# Designing a minibinder for Internalin-A, trial by trial

The target is Internalin-A from Moraxella bovis, or possibly one domain of it. The binding site spans helices, loops and neighbouring strands, mixing nonpolar side chains with charged ones, many of them lysines.

Target sequence: MSNLIPSQTALTLRRTDTLINLTNKLLAHTGGKGISEMNDDELWEWWLGIDNEWKFLLIRRGLKLKLWHNKDWKFNRAYHYQTEFDWLNRELVFGCLKALRKLVKINLENGKNQDLSVLTNLTQLTRLNLGNNQIQDISSLTHLTQLRFLNLNCNPIKSQDIKWLQKQLPDCEIIF

The 64-residue starting binder meets this site with its N-terminal loop and its first and third helices.

Starting sequence: EDWDNDSEEIKAVRKLFKILDSFEKKPPTKEEIEKHIKSFEEKFDKEDAEIAIAALKFFLKLLQ

This is the structural model for those sequences.
Amino acid sequence: MSNLIPSQTALTLRRTDTLINLTNKLLAHTGGKGISEMNDDELWEWWLGIDNEWKFLLIRRGLKLKLWHNKDWKFNRAYHYQTEFDWLNRELVFGCLKALRKLVKINLENGKNQDLSVLTNLTQLTRLNLGNNQIQDISSLTHLTQLRFLNLNCNPIKSQDIKWLQKQLPDCEIIF
Amino acid sequence: EDWDNDSEEIKAVRKLFKILDSFEKKPPTKEEIEKHIKSFEEKFDKEDAEIAIAALKFFLKLLQ
């Protein structure tokens, strides 16, 4: 699994990026594919398309990794020290993306979250805490068919929308 | 409530990042890196430790 050689492997990735980017955009736009079902190129395209704030939330709150200001060799510093460090940063990010496929619980309590569209691709989630956020639109949560626990307490959500969501997720305990 | 994930792949990534954090604070020796690689090989399945071992081998290469 050592795609570490910079020559042929790097060239192959560049040639497929354009076609894969278009395909992945189409799949992500349909909103149905979970990251646990994505291949590596689809996973990268998904990652590149999500908001940076969500990237930080997933790494920091999901994987519980300390995303820190040190940008020399981690997620935000890819090119300062030549292609070898670019390769390492790509591999570390990729390792985190592969680990996110295994994420089944995430606590996002006490945030300022309003847009939940990124969560539509985390279809493997079984427990989700969104308490004390600024969420009004919960329609995207119907994609999370494996949820067994969902906290929506302290959000500006209409009671009728909670009732609707409960019908869509009959096996989920919803706290509101 | 326990919000920790049980996945060995997540645990391996967390361990790797903790180790890399320590490298930033104090440059590692070749022996220290080799001990970390062996620990990953002993504690995790090959698939779960693959990225961690590759990253650690990258640092071995830099030290020659």

All structures and binding outcomes here come from a model's predictions, with nothing measured in the lab. A script picks the changes and applies them to the running best, initially the starting design.

## 1. E50K

Binder E50, in helix 3, just grazes target K98. Following E50K, how does the binder compare with the running best?

It is predicted to bind worse, so E50 stays. The lysine finds no lasting partner. Putting a positive charge near K98 probably turns a weak attraction into repulsion.

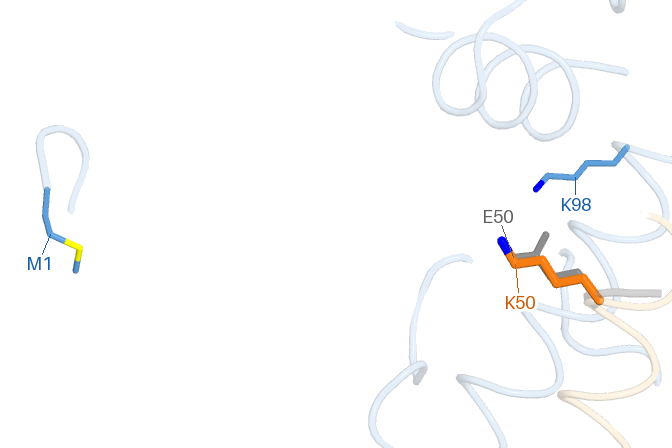
E50K near target M1 and K98, with the old side chain in gray, the new one in orange and target residues in blue. In every panel, a dashed line is a polar contact in that particular model; the text counts only contacts that most of the models share.

## 2. N5D, V13T and I51V

In the binder's loop, N5 rests against target L103 and hydrogen-bonds to the backbone of V104 and K105. V13 in helix 1 touches target L65 and A99, while I51 in helix 3 covers target G95. Do N5D, V13T and I51V favour or disfavour binding?

They strongly disfavour predicted binding and are dropped. The model cannot place the binder reliably. Aspartate lacks asparagine's hydrogen-bond donor, threonine adds polarity and valine shortens a contact; any of these could contribute.

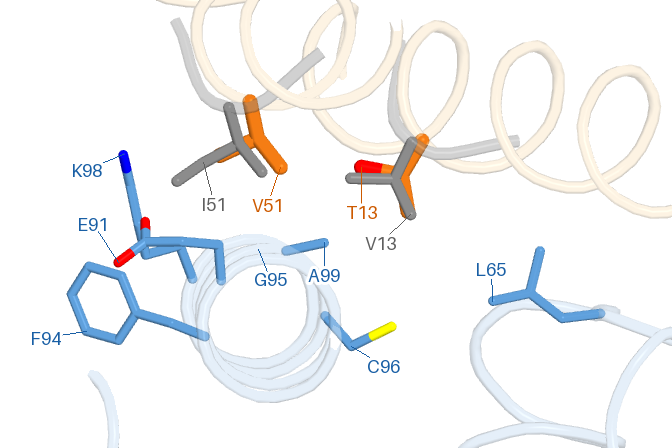
V13T and I51V, with target residues including L65, G95 and A99.

## 3. E9I

Binder E9, in helix 1, lies against target K98, A99 and K102. Is E9I good or bad for binding?

Very good, by the prediction, and it becomes the running best. I9 touches the same residues, although binder V13 loses target L65. Two lysines might seem to call for an acid, but their long stems are hydrocarbon. With A99 they probably form a nonpolar shelf that suits isoleucine.

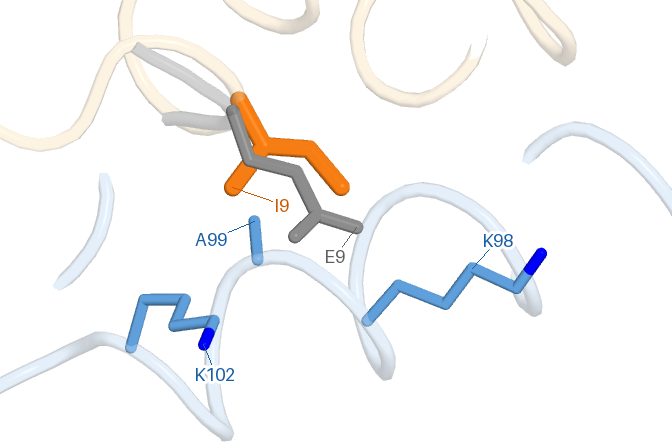
E9I beside target K98, A99 and K102.

## 4. D2E, S7D and R14Q

In the binder's loop, D2 brushes target K105 and S7 touches target K102. R14 in helix 1 hydrogen-bonds to the backbone of target L63 and lies against L65 and the similarly charged K64. Do D2E, S7D and R14Q improve affinity?

Yes, predicted affinity rises, and all three carry forward. E2 makes a salt bridge with target R127 and a backbone hydrogen bond to K105, while D7 stays against K102. Q14 keeps the target L63 and L65 contacts without the charge conflict, and binder W3 gains a backbone hydrogen bond to target K64. A more negative binder plausibly suits this basic surface, though no single change can take the credit.

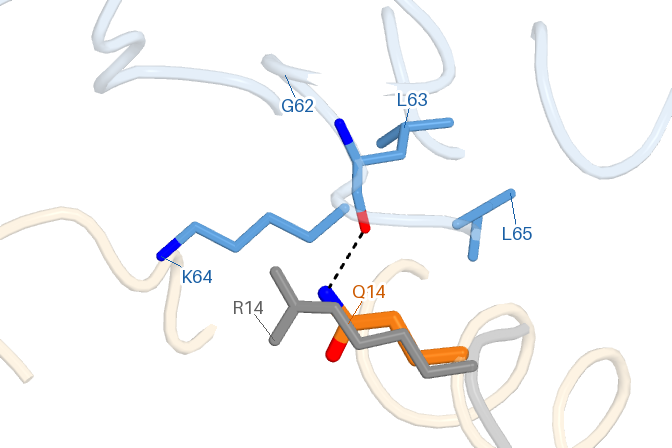
R14Q beside target G62, L63, K64 and L65.

## 5. W3H, F17L and E24R

Binder W3, in the loop, spreads across the target's strands at K105 to N107, R127 to N129 and F149. In helix 1, F17 meets target L65, L92 and C96, and E24 skims target H69. How does a binder with W3H, F17L and E24R compare?

It is expected to bind far worse, with no dependable placement, and is discarded. Shrinking two aromatic side chains probably costs buried surface, but the charge reversal may also matter.

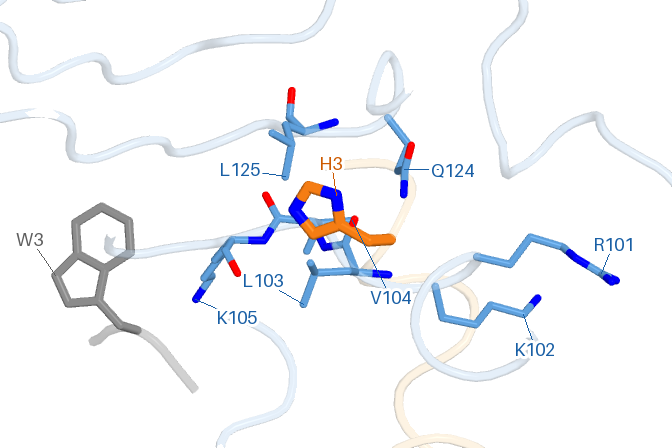
W3H laid onto the earlier design's pose, near target residues including K102, L103, V104 and K105.

## 6. A55I

Binder A55, in helix 3, scarcely reaches target L88 and L92. Does A55I help or hinder binding?

Neither, according to the model, so alanine stays. I55 settles against target L88, E91 and L92, but binder L20 loses its contact with L92. The gain and loss may simply cancel.

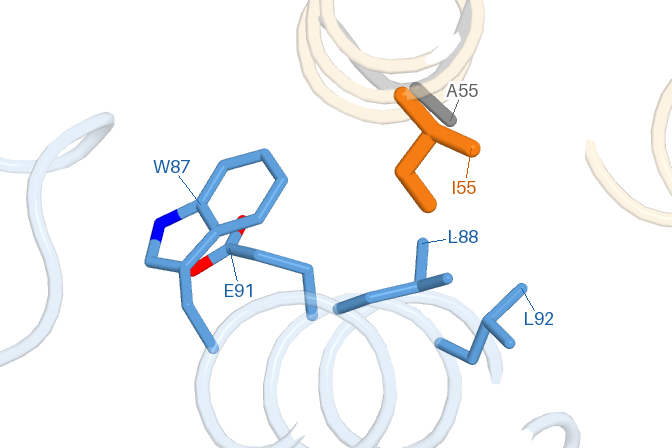
A55I beside target W87, L88, E91 and L92.

## 7. I9Q, Q14Y and L62W

Binder I9 sits on target K98, A99 and K102, and Q14 engages target L63 and L65. Binder L62, in helix 3, touches target F85. Are I9Q, Q14Y and L62W good or bad for binding?

Very bad in the prediction, which yields no trustworthy complex, and none is kept. Glutamine plausibly gives up isoleucine's nonpolar fit, while either new ring could crowd the interface.

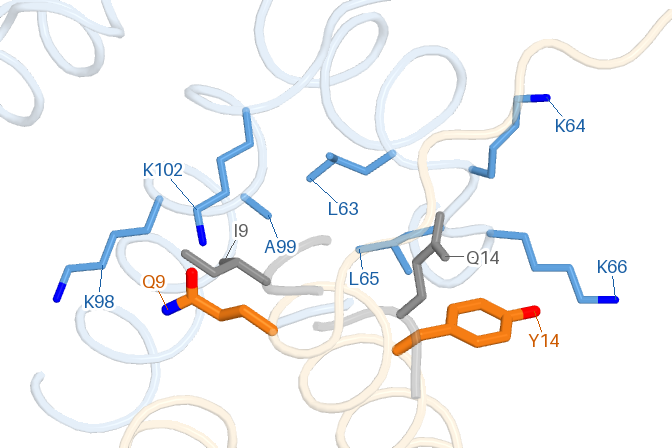
Q14Y and I9Q, with target residues including L63, L65, K98, A99 and K102.

## 8. L63V

The binder's own L63, near the end of helix 3, has no persistent contact with the target. Does L63V bring better affinity?

No, computed affinity is about equal, and leucine remains. Valine makes no lasting contact either, as one would expect of a conservative change away from the interface.

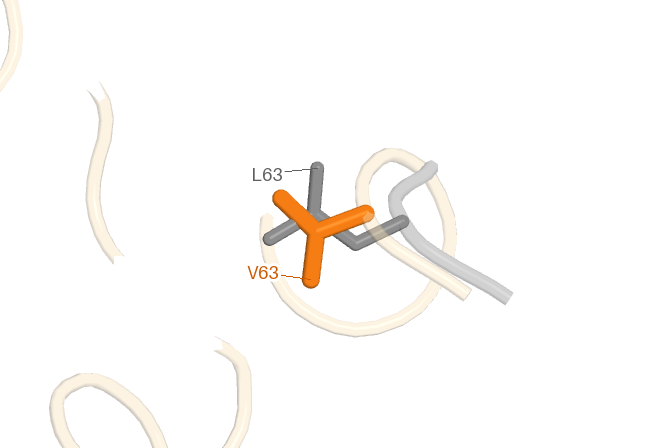
Binder change L63V, with no target residue close enough to be drawn.

## 9. I9W, I51F and F59W

Binder I9 rests on target K98, A99 and K102. In helix 3, I51 meets target F94 and G95, and F59 meets target L88. After I9W, I51F and F59W, how does the binder compare?

Modelled binding is worse, and the running best stands. W9 keeps isoleucine's contacts and adds a hydrogen bond to the backbone of target G95. However, F51 loses target F94, W59 hardly reaches L88, and binder V13 loses target G95 and A99. The larger rings may hold the surfaces apart.

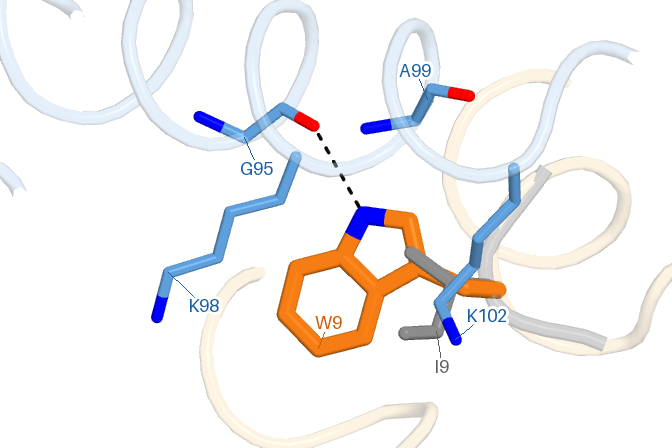
I9W beside target G95, K98, A99 and K102.

## 10. W3G, F17Q and K61R

Binder W3 covers the target's strands and hydrogen-bonds through the backbone to K64. F17 touches target L65, L92 and C96, while K61 in helix 3 has no regular partner. Do W3G, F17Q and K61R favour binding?

They are predicted to disfavour it heavily and are set aside. No convincing bound arrangement emerges. Glycine removes the whole tryptophan side chain and glutamine puts a polar group in a greasy patch, both likelier causes than the mild K61R.

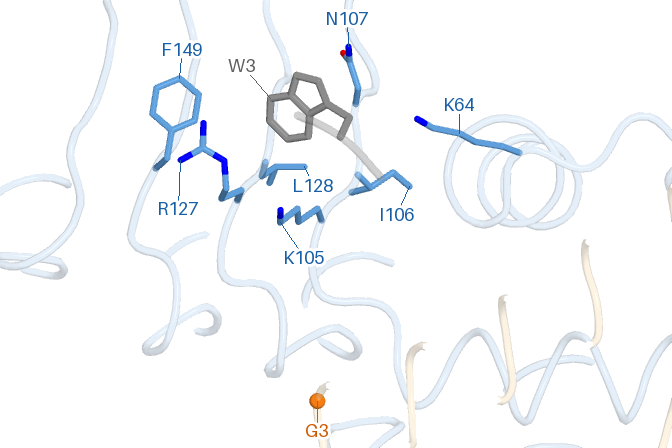
W3G laid onto the earlier design's pose, near target residues including K105, N107, R127 and F149.

## 11. N5Y

Binder N5 nestles against target L103 and K105, hydrogen-bonding to the backbone of V104 and K105. Is N5Y good or bad for binding?

Very bad, the model predicts, so N5 stays. This change alone leaves the binder's placement uncertain. Asparagine's compact amide can both donate and accept hydrogen bonds, and tyrosine is probably too large to reproduce that fit against the backbone.

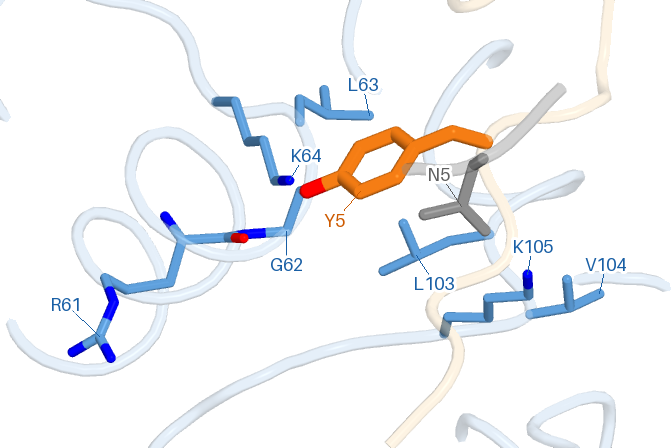
N5Y laid onto the earlier design's pose, near target residues including L103, V104 and K105.

## 12. I10Y, F58Y and L62A

Binder I10, in helix 1, fits among target L63, A99, K102 and L103. In helix 3, F58 meets target E84, F85, W87 and L88, and L62 touches F85. Do I10Y, F58Y and L62A raise affinity?

No, predicted affinity is far poorer, without a credible docked structure, and all are dropped. Tyrosine may overfill the space at position 10 or bury a hydroxyl at 58, while alanine probably falls short of target F85.

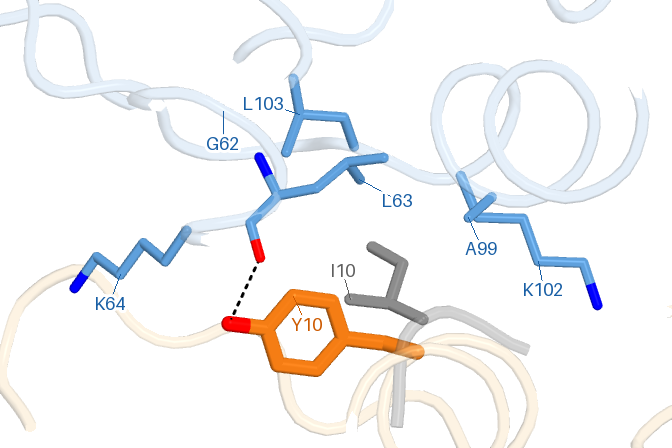
I10Y among target residues including L63, A99, K102 and L103.

## 13. D7S, E24M and I51T

Binder D7 lies against target K102, E24 grazes target H69, and I51 touches target F94 and G95. With D7S, E24M and I51T, how does the binder compare?

It is predicted to bind better and becomes the running best. The restored S7 still touches target K102, M24 reaches W68, and T51 meets L92 and G95, though binder V13 loses target G95 and A99. Methionine against tryptophan is a plausible source of the gain, but smaller threonine may also seat helix 3 better.

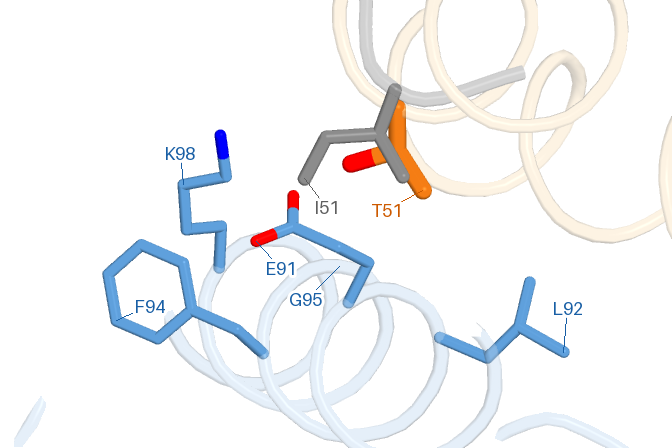
I51T beside target E91, L92, F94, G95 and K98.

## 14. F17Y

Binder F17 now sits among target L65, L67, W68, L92 and C96. Does F17Y favour or disfavour binding?

It does neither in the model, and F17 is retained. Y17 keeps target L65, W68 and C96, gains K66, and loses L67 and L92. The ring seems able to shift and accommodate the hydroxyl, with no net benefit.

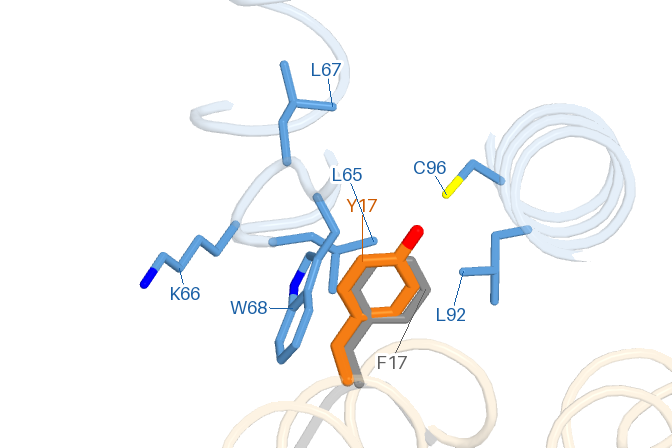
F17Y among target L65, K66, L67, W68, L92 and C96.

## 15. E2Q, M24A and L62Q

Binder E2 now only brushes target K105, while M24 touches target W68 and L62 touches target F85. Are E2Q, M24A and L62Q good or bad for binding?

Neither, as predicted binding is about the same, and they are not adopted. Q2 hydrogen-bonds to target R127 and Q62 to E84, while A24 loses W68. The new bonds may offset the lost packing, or these positions may matter little. Either way, M24 does not look essential.

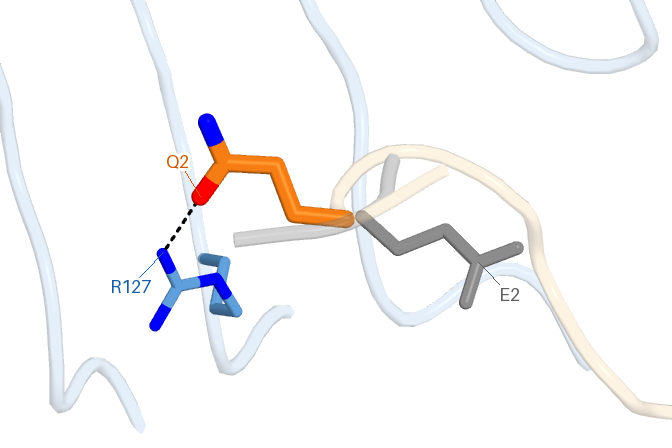
E2Q beside target R127.

## 16. S7W

Binder S7, in the loop just before helix 1, touches target K102. Does S7W give better affinity?

No, expected affinity is poorer, so serine stays. W7 keeps the contact and adds a hydrogen bond to the backbone of target K102, but binder I10 loses target L103. The bulky ring probably displaces a more useful contact nearby.

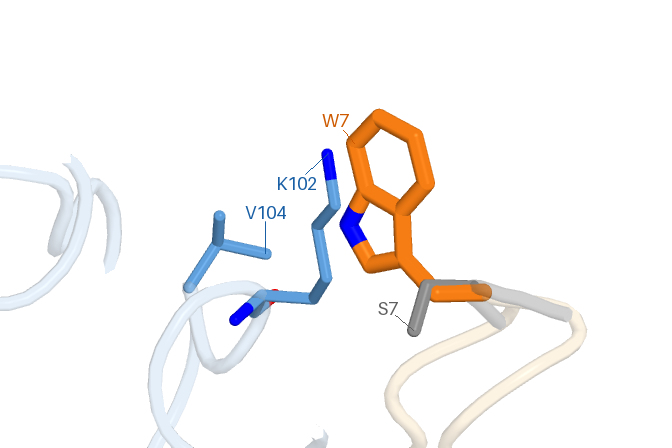
S7W beside target K102 and V104.

## 17. D4E, N5S and F17I

In the binder's loop, D4 forms a salt bridge with target K64, and N5 bonds to the backbone of target V104 and K105. F17 occupies the target's patch around L65, W68 and L92. Following D4E, N5S and F17I, how does the binder compare?

Predicted binding is far worse, with no reliable position on the target, and the changes are rejected. Serine may be too short for asparagine's bonds, isoleucine lacks the flat ring, and longer glutamate could misalign the salt bridge. Their effects cannot be separated.

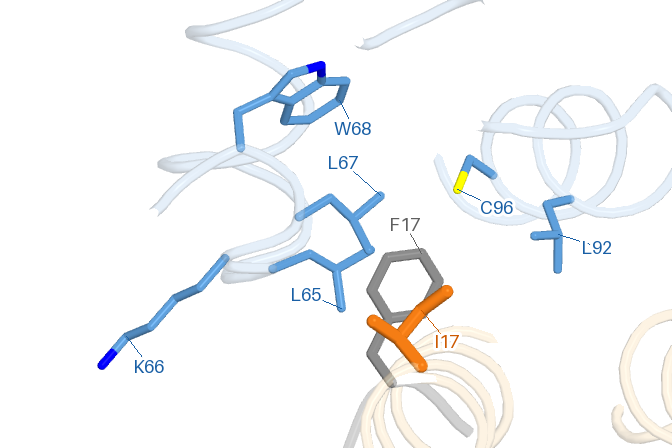
F17I among target L65, K66, L67, W68, L92 and C96.

## The final design

The overall best is the design from trial 13, carrying D2E, E9I, R14Q, E24M and I51T. It is predicted to bind far better than the start, and the model is confident in its interface.

Final sequence: EEWDNDSEIIKAVQKLFKILDSFMKKPPTKEEIEKHIKSFEEKFDKEDAETAIAALKFFLKLLQ

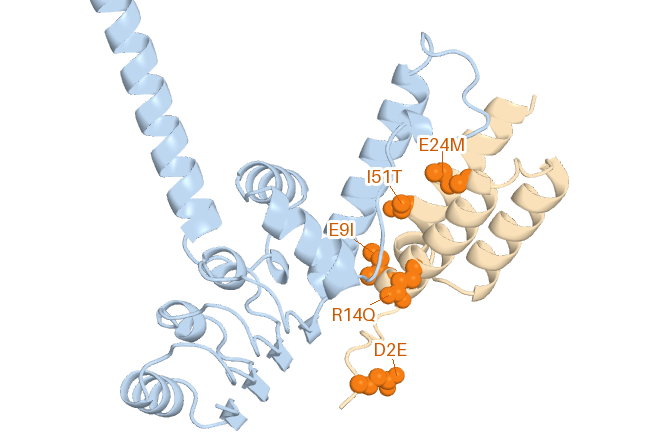
The final complex, with the target in pale blue, the binder in pale orange and side chains that differ from the start as orange spheres.

## What this target wants

In the binder's loop, the predictions favour a compact amide at position 5, bonded to the backbone of target V104 and K105, and a modest side chain at 7. W3 covers the target's strands and D4 pairs with target K64. Both look worth keeping, though neither is tested alone.

In helix 1, the clearest predicted gain is isoleucine at 9, on target K98, A99 and K102, with I10 packed alongside. Position 17 accepts phenylalanine or tyrosine near target L65, W68 and C96. Every nonaromatic replacement there fares badly, but always in combination with other changes. Neutral Q14 and nonpolar M24 each belong to a favoured set.

In helix 3, the best model has E50 paired with target K98, a small T51 over target G95, and F58, F59 and L62 against the target's nonpolar stretch around F85 and L88.

The predictions argue against a positive charge near target K98, bulky rings at binder positions 5 and 7, and enlarging several well-packed side chains together. They favour added contacts that leave the neighbouring ones intact.